Researcher: The target is a dual specificity protein phosphatase family protein from Chloroflexota: MCAKGQNLLAWVEERLYAAGGEHIPATWADFADSTGIGAILHLSGGGPEPFLGPTPRRFLWLRVEDEKLAGMEDRRLAAEFIHASLEAGEKVLLHSTEGRHRTRWAYVAYGLYVGRKLSRVLREAAEKPWLAPYHTDRDLWRAFQEHSKAVRLN

The starting nanobody, numbered sequentially, is: QVQLVESGGGLVQAGDSLRLSCAASGLTSSINVMGWFRQAPGREREFVASILLFDGSTYGTDSVKGRFAISRDNAKNTMYLQMNSLKPEDTAVYYCAANYWFTTDDSYRYWGQGTQVTVSS

The predicted pose of the binder on its target:
């Protein structure tokens, strides 16, 4: 569970985690060593801090400052990265400045991408480590879900 | 359409240098990484080096560290691999590749056709 909203690593589901904190890229080697996490999706407008020491085995930065403004391609790339990294056998970190709204957004994108029902994914996003009402645009998610079905393997 | 075209391969002697070029066209804003892979006869394709397009950060595999350097010319949309102190073990087909995200496995989305580098003893 998210206790203080900082250095805590929150479990989302098997091999999928969420956290905030600018320190994680700066301490990546120690973080990865202690957790076994090798893939990181970073969600920020300003970019990640440099990784000190060995790089992550898989790394994606998406410039997502406000989830309401993120487009279909951002959602697709987040979901594709998470899915591809899990299929490669990695543990995946969803990372943003505070580890809250944008990491939840990424989880929802992934769930819809792999074929979970919208109502299920939104319910799980309200119950997982975030434990708060998810104020999001259901129609945008429905559109993304339909888009993903049409172009998933392009 | 994304197209990657390698050039600069050839036959050289051990200890020589060689510079490979990769001309890229059709890159979209979602493509964030370019890199080089190589495949020797009878072996699996392996990661050599990559460059992140947004900030120019580079990564290279240990076996070529200190000998190979990857770089990019944004004005020409061209990536280079400078290969110094070449060894017969560097003999391979070298592939340019591009991807949405950084990884060292060969799951990159876009590939060139390859250029042969042969290093004689």
């Amino acid at each position: 569970m998210c206790a203080k909203g900082q250095n805590l690593l929150a479990w989302v589901e098997e091999r999928l985690y969420a956290a905030g904190g600018e320190h994680i890229p700066a301490t990546w080697a120690d973080f990865a060593d202690s957790t076994g996490i090798g893939a990181i999706l970073h969600l920020s407008g300003g970019g990640p801090e440099p990784f000190l020491g060995p790089t992550p085995r898989r790394f994606l930065w998406l410039r997502v400052e406000d989830e309401k403004l993120a487009g279909m391609e951002d959602r697709r790339l987040a979901a594709e990265f998470i899915h591809a990294s899990l299929e490669a056998g990695e543990k995946v970190l969803l990372h943003s400045t505070e580890g809250r709204h944008r990491t939840r957004w990424a989880y929802v994108a992934y769930g819809l991408y792999v074929g979970r029902k919208l109502s299920r994914v939104l319910r799980e996003a309200a119950e997982k480590p975030w434990l708060a009402p998810y104020h999001t645009d259901r129609d945008l998610w429905r559109a993304f879900q339909e888009h993903s079905k049409a172009v998933r393997l392009n | 359409q994304v197209q990657l075209v390698e050039s600069g391969g050839g036959l050289v002697q051990a200890g020589d240098s060689l510079r490979l070029s990769c001309a890229a066209s059709g890159l979209t804003s979602s493509i964030n990484v370019m890199g080089w892979f190589r495949q020797a006869p009878g072996r699996e394709r392996e990661f050599v080096a990559s460059i992140l397009l947004f900030d120019g950060s580079t990564y290279g595999t240990d076996s070529v560290k200190g000998r190979f350097a990857i770089s990019r010319d944004n004005a020409k949309n061209t990536m280079y691999l400078q290969m110094n102190s070449l060894k017969p073990e560097d003999t391979a087909v070298y592939y340019c590749a591009a991807n949405y995200w950084f990884t060292t496995d060969d799951s990159y989305r876009y590939w060139g056709q390859g250029t042969q580098v042969t290093v004689s003893s």

Modeller: Every structure and binding outcome here is a computer prediction, not a measurement.

Researcher: Trial 1 makes Phe54Tyr in CDR2 and Tyr100Arg, Trp101Gly and Thr103Tyr in CDR3. On the target, Phe54 contacts Trp61, Tyr100 contacts Leu77, Trp101 nestles against Leu60, Glu80, Phe81 and Ala84, and Thr103 grazes Arg57 and Arg58.

Modeller: It comes out far behind the start in the prediction, with no reliable pose. Stripping two aromatic rings from a largely hydrophobic patch is a plausible cause.

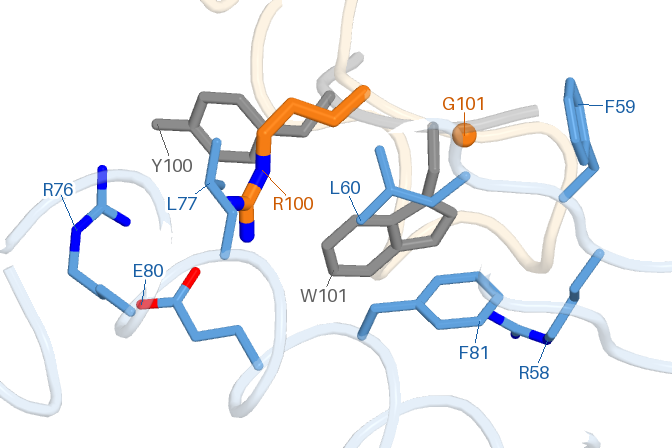
Tyr100Arg and Trp101Gly by target Leu60, Leu77 and Phe81, with old side chains gray, new ones orange and target residues blue. Dashes in these pictures mark polar contacts in a single prediction; a bond that most other predictions lack is treated as absent in the text.

Researcher: Trial 2 tries Ile31Thr, Phe54Leu and Thr103Gly. Ile31, in CDR1, has no lasting target contact.

Modeller: The prediction puts it ahead, making it the incumbent. Leu54 still meets target Trp61, binder Tyr59 gains target Phe59, and Thr104 forms a backbone hydrogen bond with target Arg57. Glycine may let CDR3 settle, but no mutation is isolated.

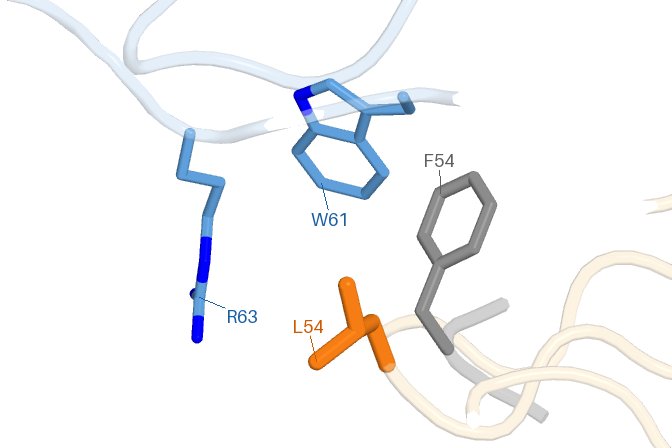
Phe54Leu beside target Trp61 and Arg63.

Researcher: Trial 3 adds Leu54Lys and Tyr100Phe, at the contacts with target Trp61 and Leu77.

Modeller: This pair comes out ahead in the prediction and is carried forward. Phe100 keeps Leu77, while Lys54 only brushes target Arg63. The contacts don't explain the gain.

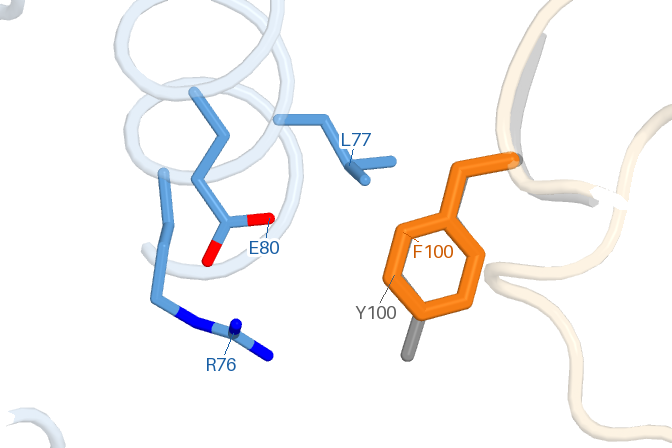
Tyr100Phe beside target Arg76, Leu77 and Glu80.

Researcher: Trial 4 combines Ser30Arg, Trp101Phe, Thr104Gly and Asp105Glu. Ser30 hydrogen-bonds to target Glu73, Trp101 fills its patch, Thr104 bonds to target Arg57, and Asp105 forms a salt bridge with target Arg58.

Modeller: It falls far behind in the prediction and finds no dependable pose. With four contacts altered at once, the cause is unclear.

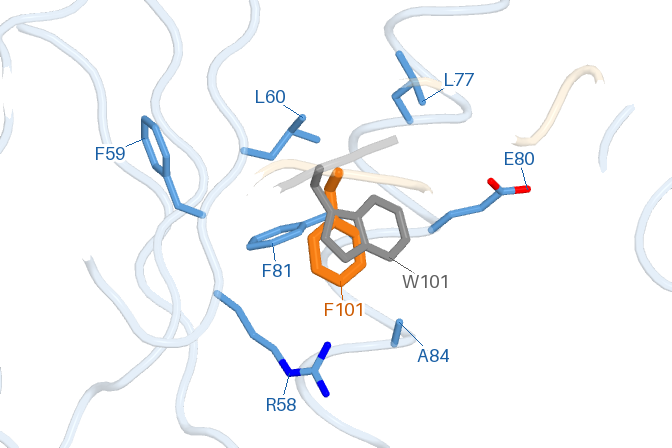
Trp101Phe among target Leu60, Glu80, Phe81 and Ala84.

Researcher: Trial 5 pairs Ser30Arg with Gly103Thr. Ser30 bonds to target Glu73, and Gly103 skims target Arg57 and Arg58.

Modeller: The prediction leaves it behind the incumbent. Arg30 makes salt bridges with target Glu73 and Glu80, while Thr103 bonds to the Arg57 backbone and leans on Arg58. Arg30 also approaches target Arg76, so repulsion may offset these gains.

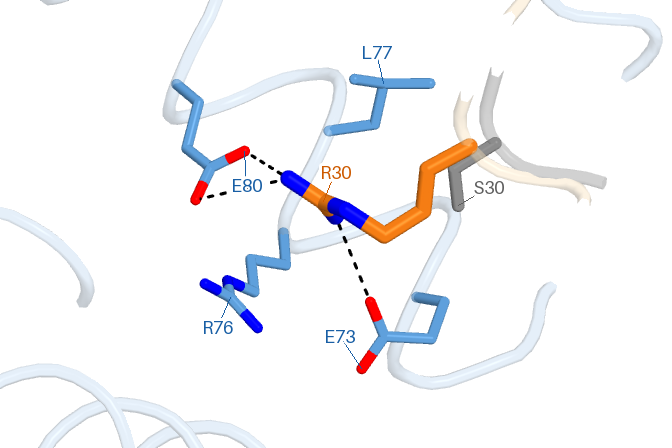
Ser30Arg near target Glu73, Arg76 and Glu80.

Researcher: Trial 6 makes Ser57Thr in CDR2, where serine grazes target Pro48, and Asp105Glu, at the salt bridge to target Arg58.

Modeller: In the prediction it lands far behind. Neither new residue holds a contact, and binder Asp106 takes over Arg58. Glutamate keeps the charge, but its extra length may spoil the geometry.

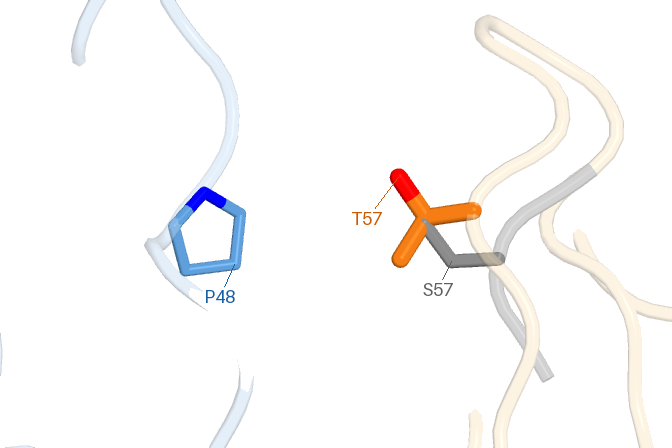
Ser57Thr near target Pro48.

Researcher: Trial 7 brings Asn32Gln, Asp55Asn, Phe100Tyr and Asp106Gly. Asn32 lightly touches target Leu60 and Leu77, Asp55 pairs with target Arg63, Phe100 rests on Leu77, and Asp106 has no stable partner.

Modeller: It comes out about level in the prediction, so the incumbent stays. The Arg63 salt bridge goes, but Gln32 bonds to the backbone of target Trp61, Lys54 settles against that residue, and Tyr100 keeps Leu77. Losses and gains may cancel.

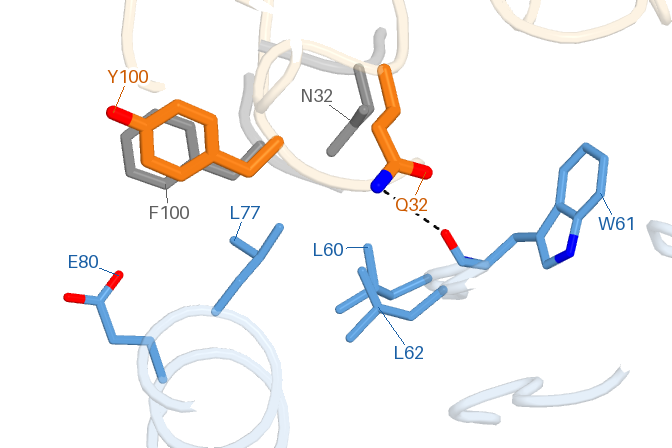
Phe100Tyr and Asn32Gln by target Trp61 and Leu77.

Researcher: Trial 8 tries Phe100Arg and Thr104Glu, changing the ring on target Leu77 and the backbone partner of target Arg57.

Modeller: The prediction places it far behind, without a trustworthy pose. Both Arg100 variants have fared this way, suggesting that Leu77 prefers a ring to a charge, though neither isolates it.

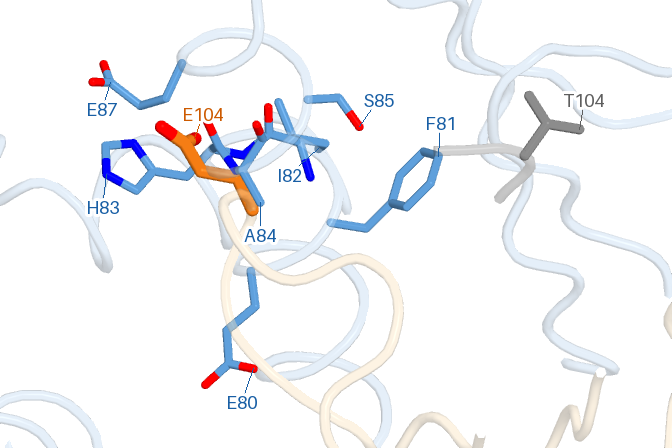
Thr104Glu with target Glu80, Ala84 and Glu87.

Researcher: Trial 9 makes Leu52Asp and Phe102Pro. Both old residues lie against target Phe59; Phe102 also contacts target Thr55 and bonds backbone to backbone with Phe59.

Modeller: It ends far behind in the prediction, and no pose is convincing. Proline has no backbone NH to donate to a strand, and aspartate is a poor neighbour for a hydrophobic ring. Either could be responsible.

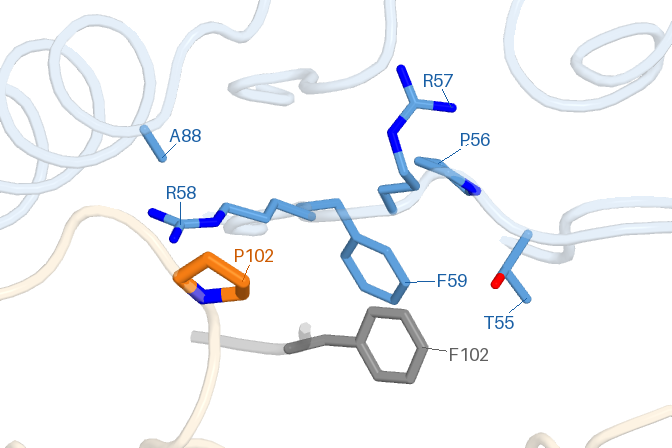
Phe102Pro by target Thr55, Arg57 and Phe59.

Researcher: Trial 10 combines Tyr59Met, Phe100Tyr and Asp105Glu. Binder Tyr59 covers target Thr55 and Phe59; the other two meet target Leu77 and Arg58.

Modeller: This one trails far behind in the prediction. Met59 keeps only Thr55, and Glu105 again cedes Arg58 to Asp106. Tyr100 retains Leu77, so the other two mutations are likelier causes.

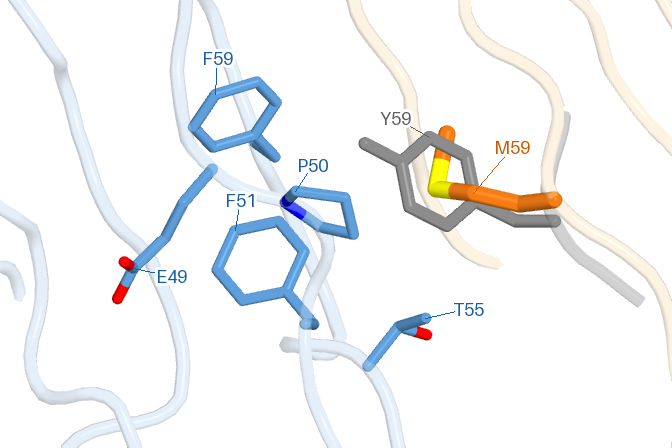
Tyr59Met beside target Thr55 and Phe59.

Researcher: Trial 11 makes Leu52Met, Trp101Val, Phe102Val and Ser107Glu. Leu52 and Phe102 flank target Phe59, Trp101 reaches target Leu60 and Phe81, and Ser107 hydrogen-bonds to target Arg58.

Modeller: It comes out far behind in the prediction, with no settled pose. Two small valines probably cannot cover the surface that the rings did.

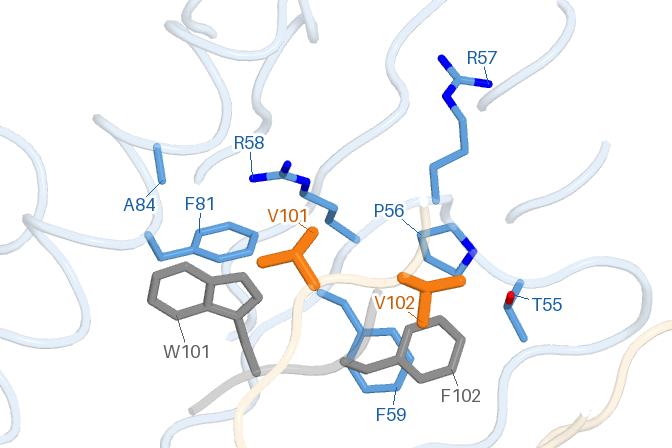
Trp101Val and Phe102Val by target Phe59, Phe81 and Ala84.

Researcher: Trial 12 pairs Ser30Gly with Arg109Phe. Ser30 bonds to target Glu73, and Arg109, in CDR3, just reaches target Glu80.

Modeller: The prediction has it far behind, its placement uncertain. Both mutations remove polar groups facing the target's acidic helix residues, though such modest contacts hardly explain so large a drop.

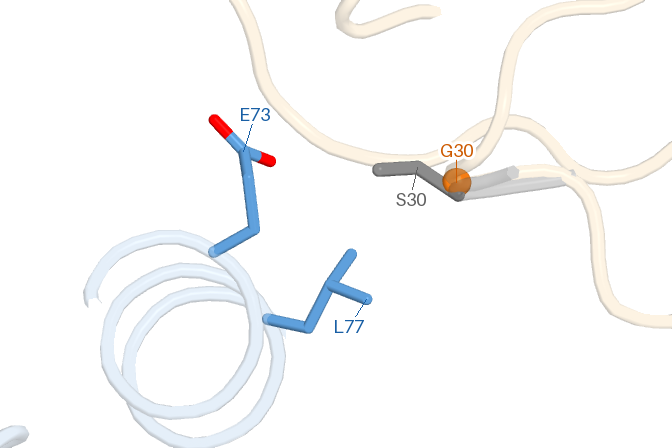
Ser30Gly near target Glu73 and Leu77.

Researcher: Trial 13 tries Tyr59Leu, at the contact with target Thr55 and Phe59, and Ser107Gln, at the hydrogen bond to target Arg58.

Modeller: It finishes far behind in the prediction and lacks a reliable pose. As with Met59, losing the flat ring may matter, or glutamine may overreach where serine fits.

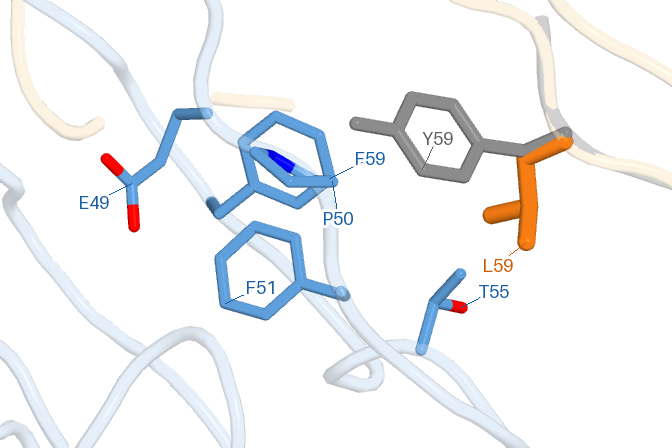
Tyr59Leu beside target Thr55 and Phe59.

Researcher: Trial 14 makes Ser30Asp, opposite target Glu73, and Phe102Leu, against target Thr55 and Phe59.

Modeller: Here the prediction is far behind, with no credible pose. Aspartate would face a like charge, and leucine offers less flat surface than phenylalanine; both may contribute.

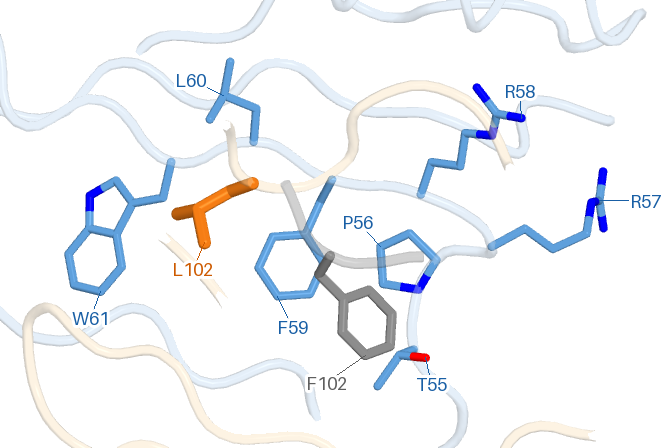
Phe102Leu by target Thr55, Arg57 and Phe59.

Researcher: Trial 15 combines Ser30Leu, Asp55Tyr, Phe102His and Asp105Phe. The old residues engage target Glu73, Arg63, Phe59 and Arg58, respectively.

Modeller: It comes out behind in the prediction. Leu30 lies against target Glu73 and Leu77, Tyr55 against target Pro48 and Trp61, and His102 preserves the backbone bond and packing with Phe59. Phe105 finds no partner, Asp106 takes Arg58, and Ser107 loses it. The new packing may partly offset lost polar contacts.

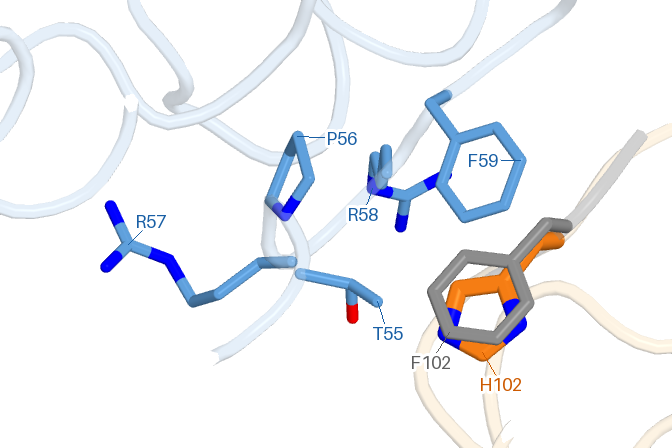
Phe102His beside target Thr55 and Phe59.

Researcher: Trial 16 pairs Trp101Phe, in the patch around target Phe81, with Thr104Asp, at the backbone bond to target Arg57.

Modeller: It drops far behind in the prediction, with no dependable pose. Every Trp101 replacement has done so, hinting that the patch needs the full indole ring. However, both Phe101 variants also alter Thr104.

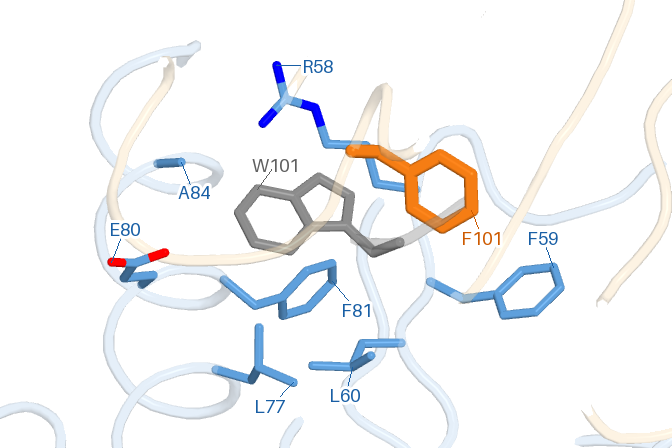
Trp101Phe among target Leu60, Phe81 and Ala84.

Researcher: Trial 17 makes Ser30Arg, Leu52Phe, Lys54Phe and Gly103Thr. Ser30 bonds to target Glu73, Leu52 meets target Phe59, Lys54 grazes target Arg63, and Gly103 skims target Arg57 and Arg58.

Modeller: It comes out ahead in the prediction and becomes the incumbent. The pose shifts: Phe52 covers target Thr55 and Phe59, and Phe54 covers target Pro48, Phe59 and Trp61. Arg30 forms salt bridges with target Glu73 and Asp74, Thr103 rests on Arg58, and Asn32 bonds to the Trp61 backbone. In exchange, Tyr59 and Phe102 stop packing against Phe59, Thr104 loses its backbone bond, and Arg109 nears target Arg76.

Arg30 and Thr103 alone were behind in trial 5, so the two phenylalanines together make the difference, perhaps by seating the binder where Arg30 fits better.

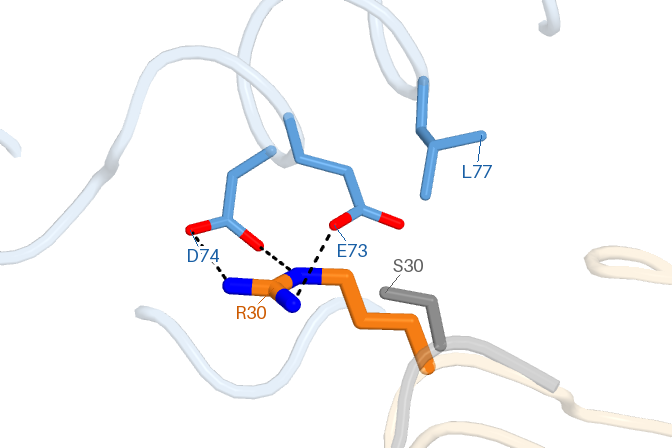
Ser30Arg by target Glu73, Asp74 and Leu77.

Researcher: Trial 18 tries Arg30Ser, Phe52Leu, Thr103Ser and Arg109Ala. The old residues sit at target Glu73 and Asp74, Thr55 and Phe59, Arg58, and Arg76, respectively.

Modeller: The prediction puts it far behind. Ser30 bonds to Glu73 but cannot form salt bridges, Leu52 and Ser103 make only glancing contact, and Phe54 loses target Pro48 and Phe59. Removing the like charge at 109 and regaining Thr104's backbone bond apparently do not compensate.

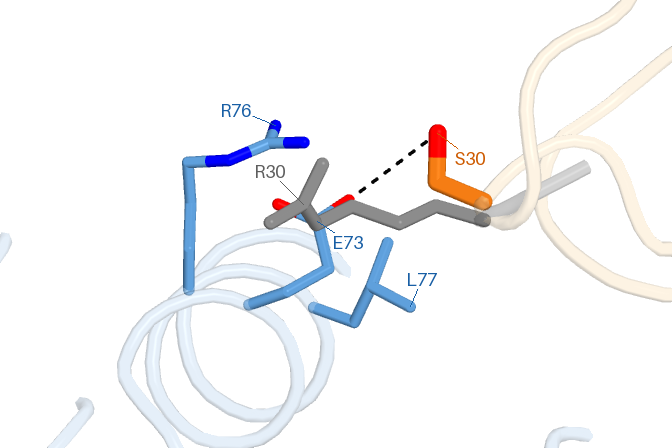
Arg30Ser by target Glu73, Arg76 and Leu77.

Researcher: Which design is best overall?

Modeller: The one from trial 17, far ahead of the start in the prediction and with a confidently modelled interface. Its net mutations are Ser30Arg, Ile31Thr, Leu52Phe and Tyr100Phe: QVQLVESGGGLVQAGDSLRLSCAASGLTSRTNVMGWFRQAPGREREFVASIFLFDGSTYGTDSVKGRFAISRDNAKNTMYLQMNSLKPEDTAVYYCAANFWFTTDDSYRYWGQGTQVTVSS

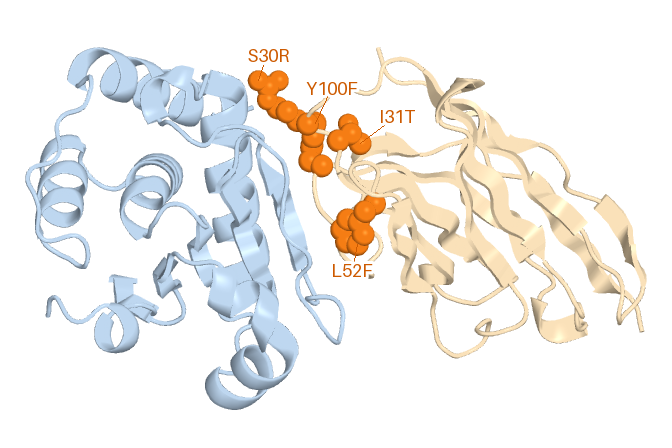
The final complex, with the target pale blue, the binder pale orange and side chains that differ from the start as orange spheres.

Researcher: What does this target want from a binder?

Modeller: The predictions favor aromatic cover over its strand and neighbouring helix. That means Trp101 against target Leu60, Glu80, Phe81 and Ala84, a ring at 100 on target Leu77, and Phe52 and Phe54 around target Phe59 and Trp61. Phe102 and Asn32 add hydrogen bonds to the strand's backbone. Among charges, they favor the short Asp105 for target Arg58, and Arg30 for target Glu73 and Asp74 when accompanied by Phe52 and Phe54.

They disfavor shrinking Trp101, removing the rings at binder positions 59 and 102, arginine at 100, glutamate at 105, and aspartate at 30 or 52. These mutations always came with others, so each warning is an inference.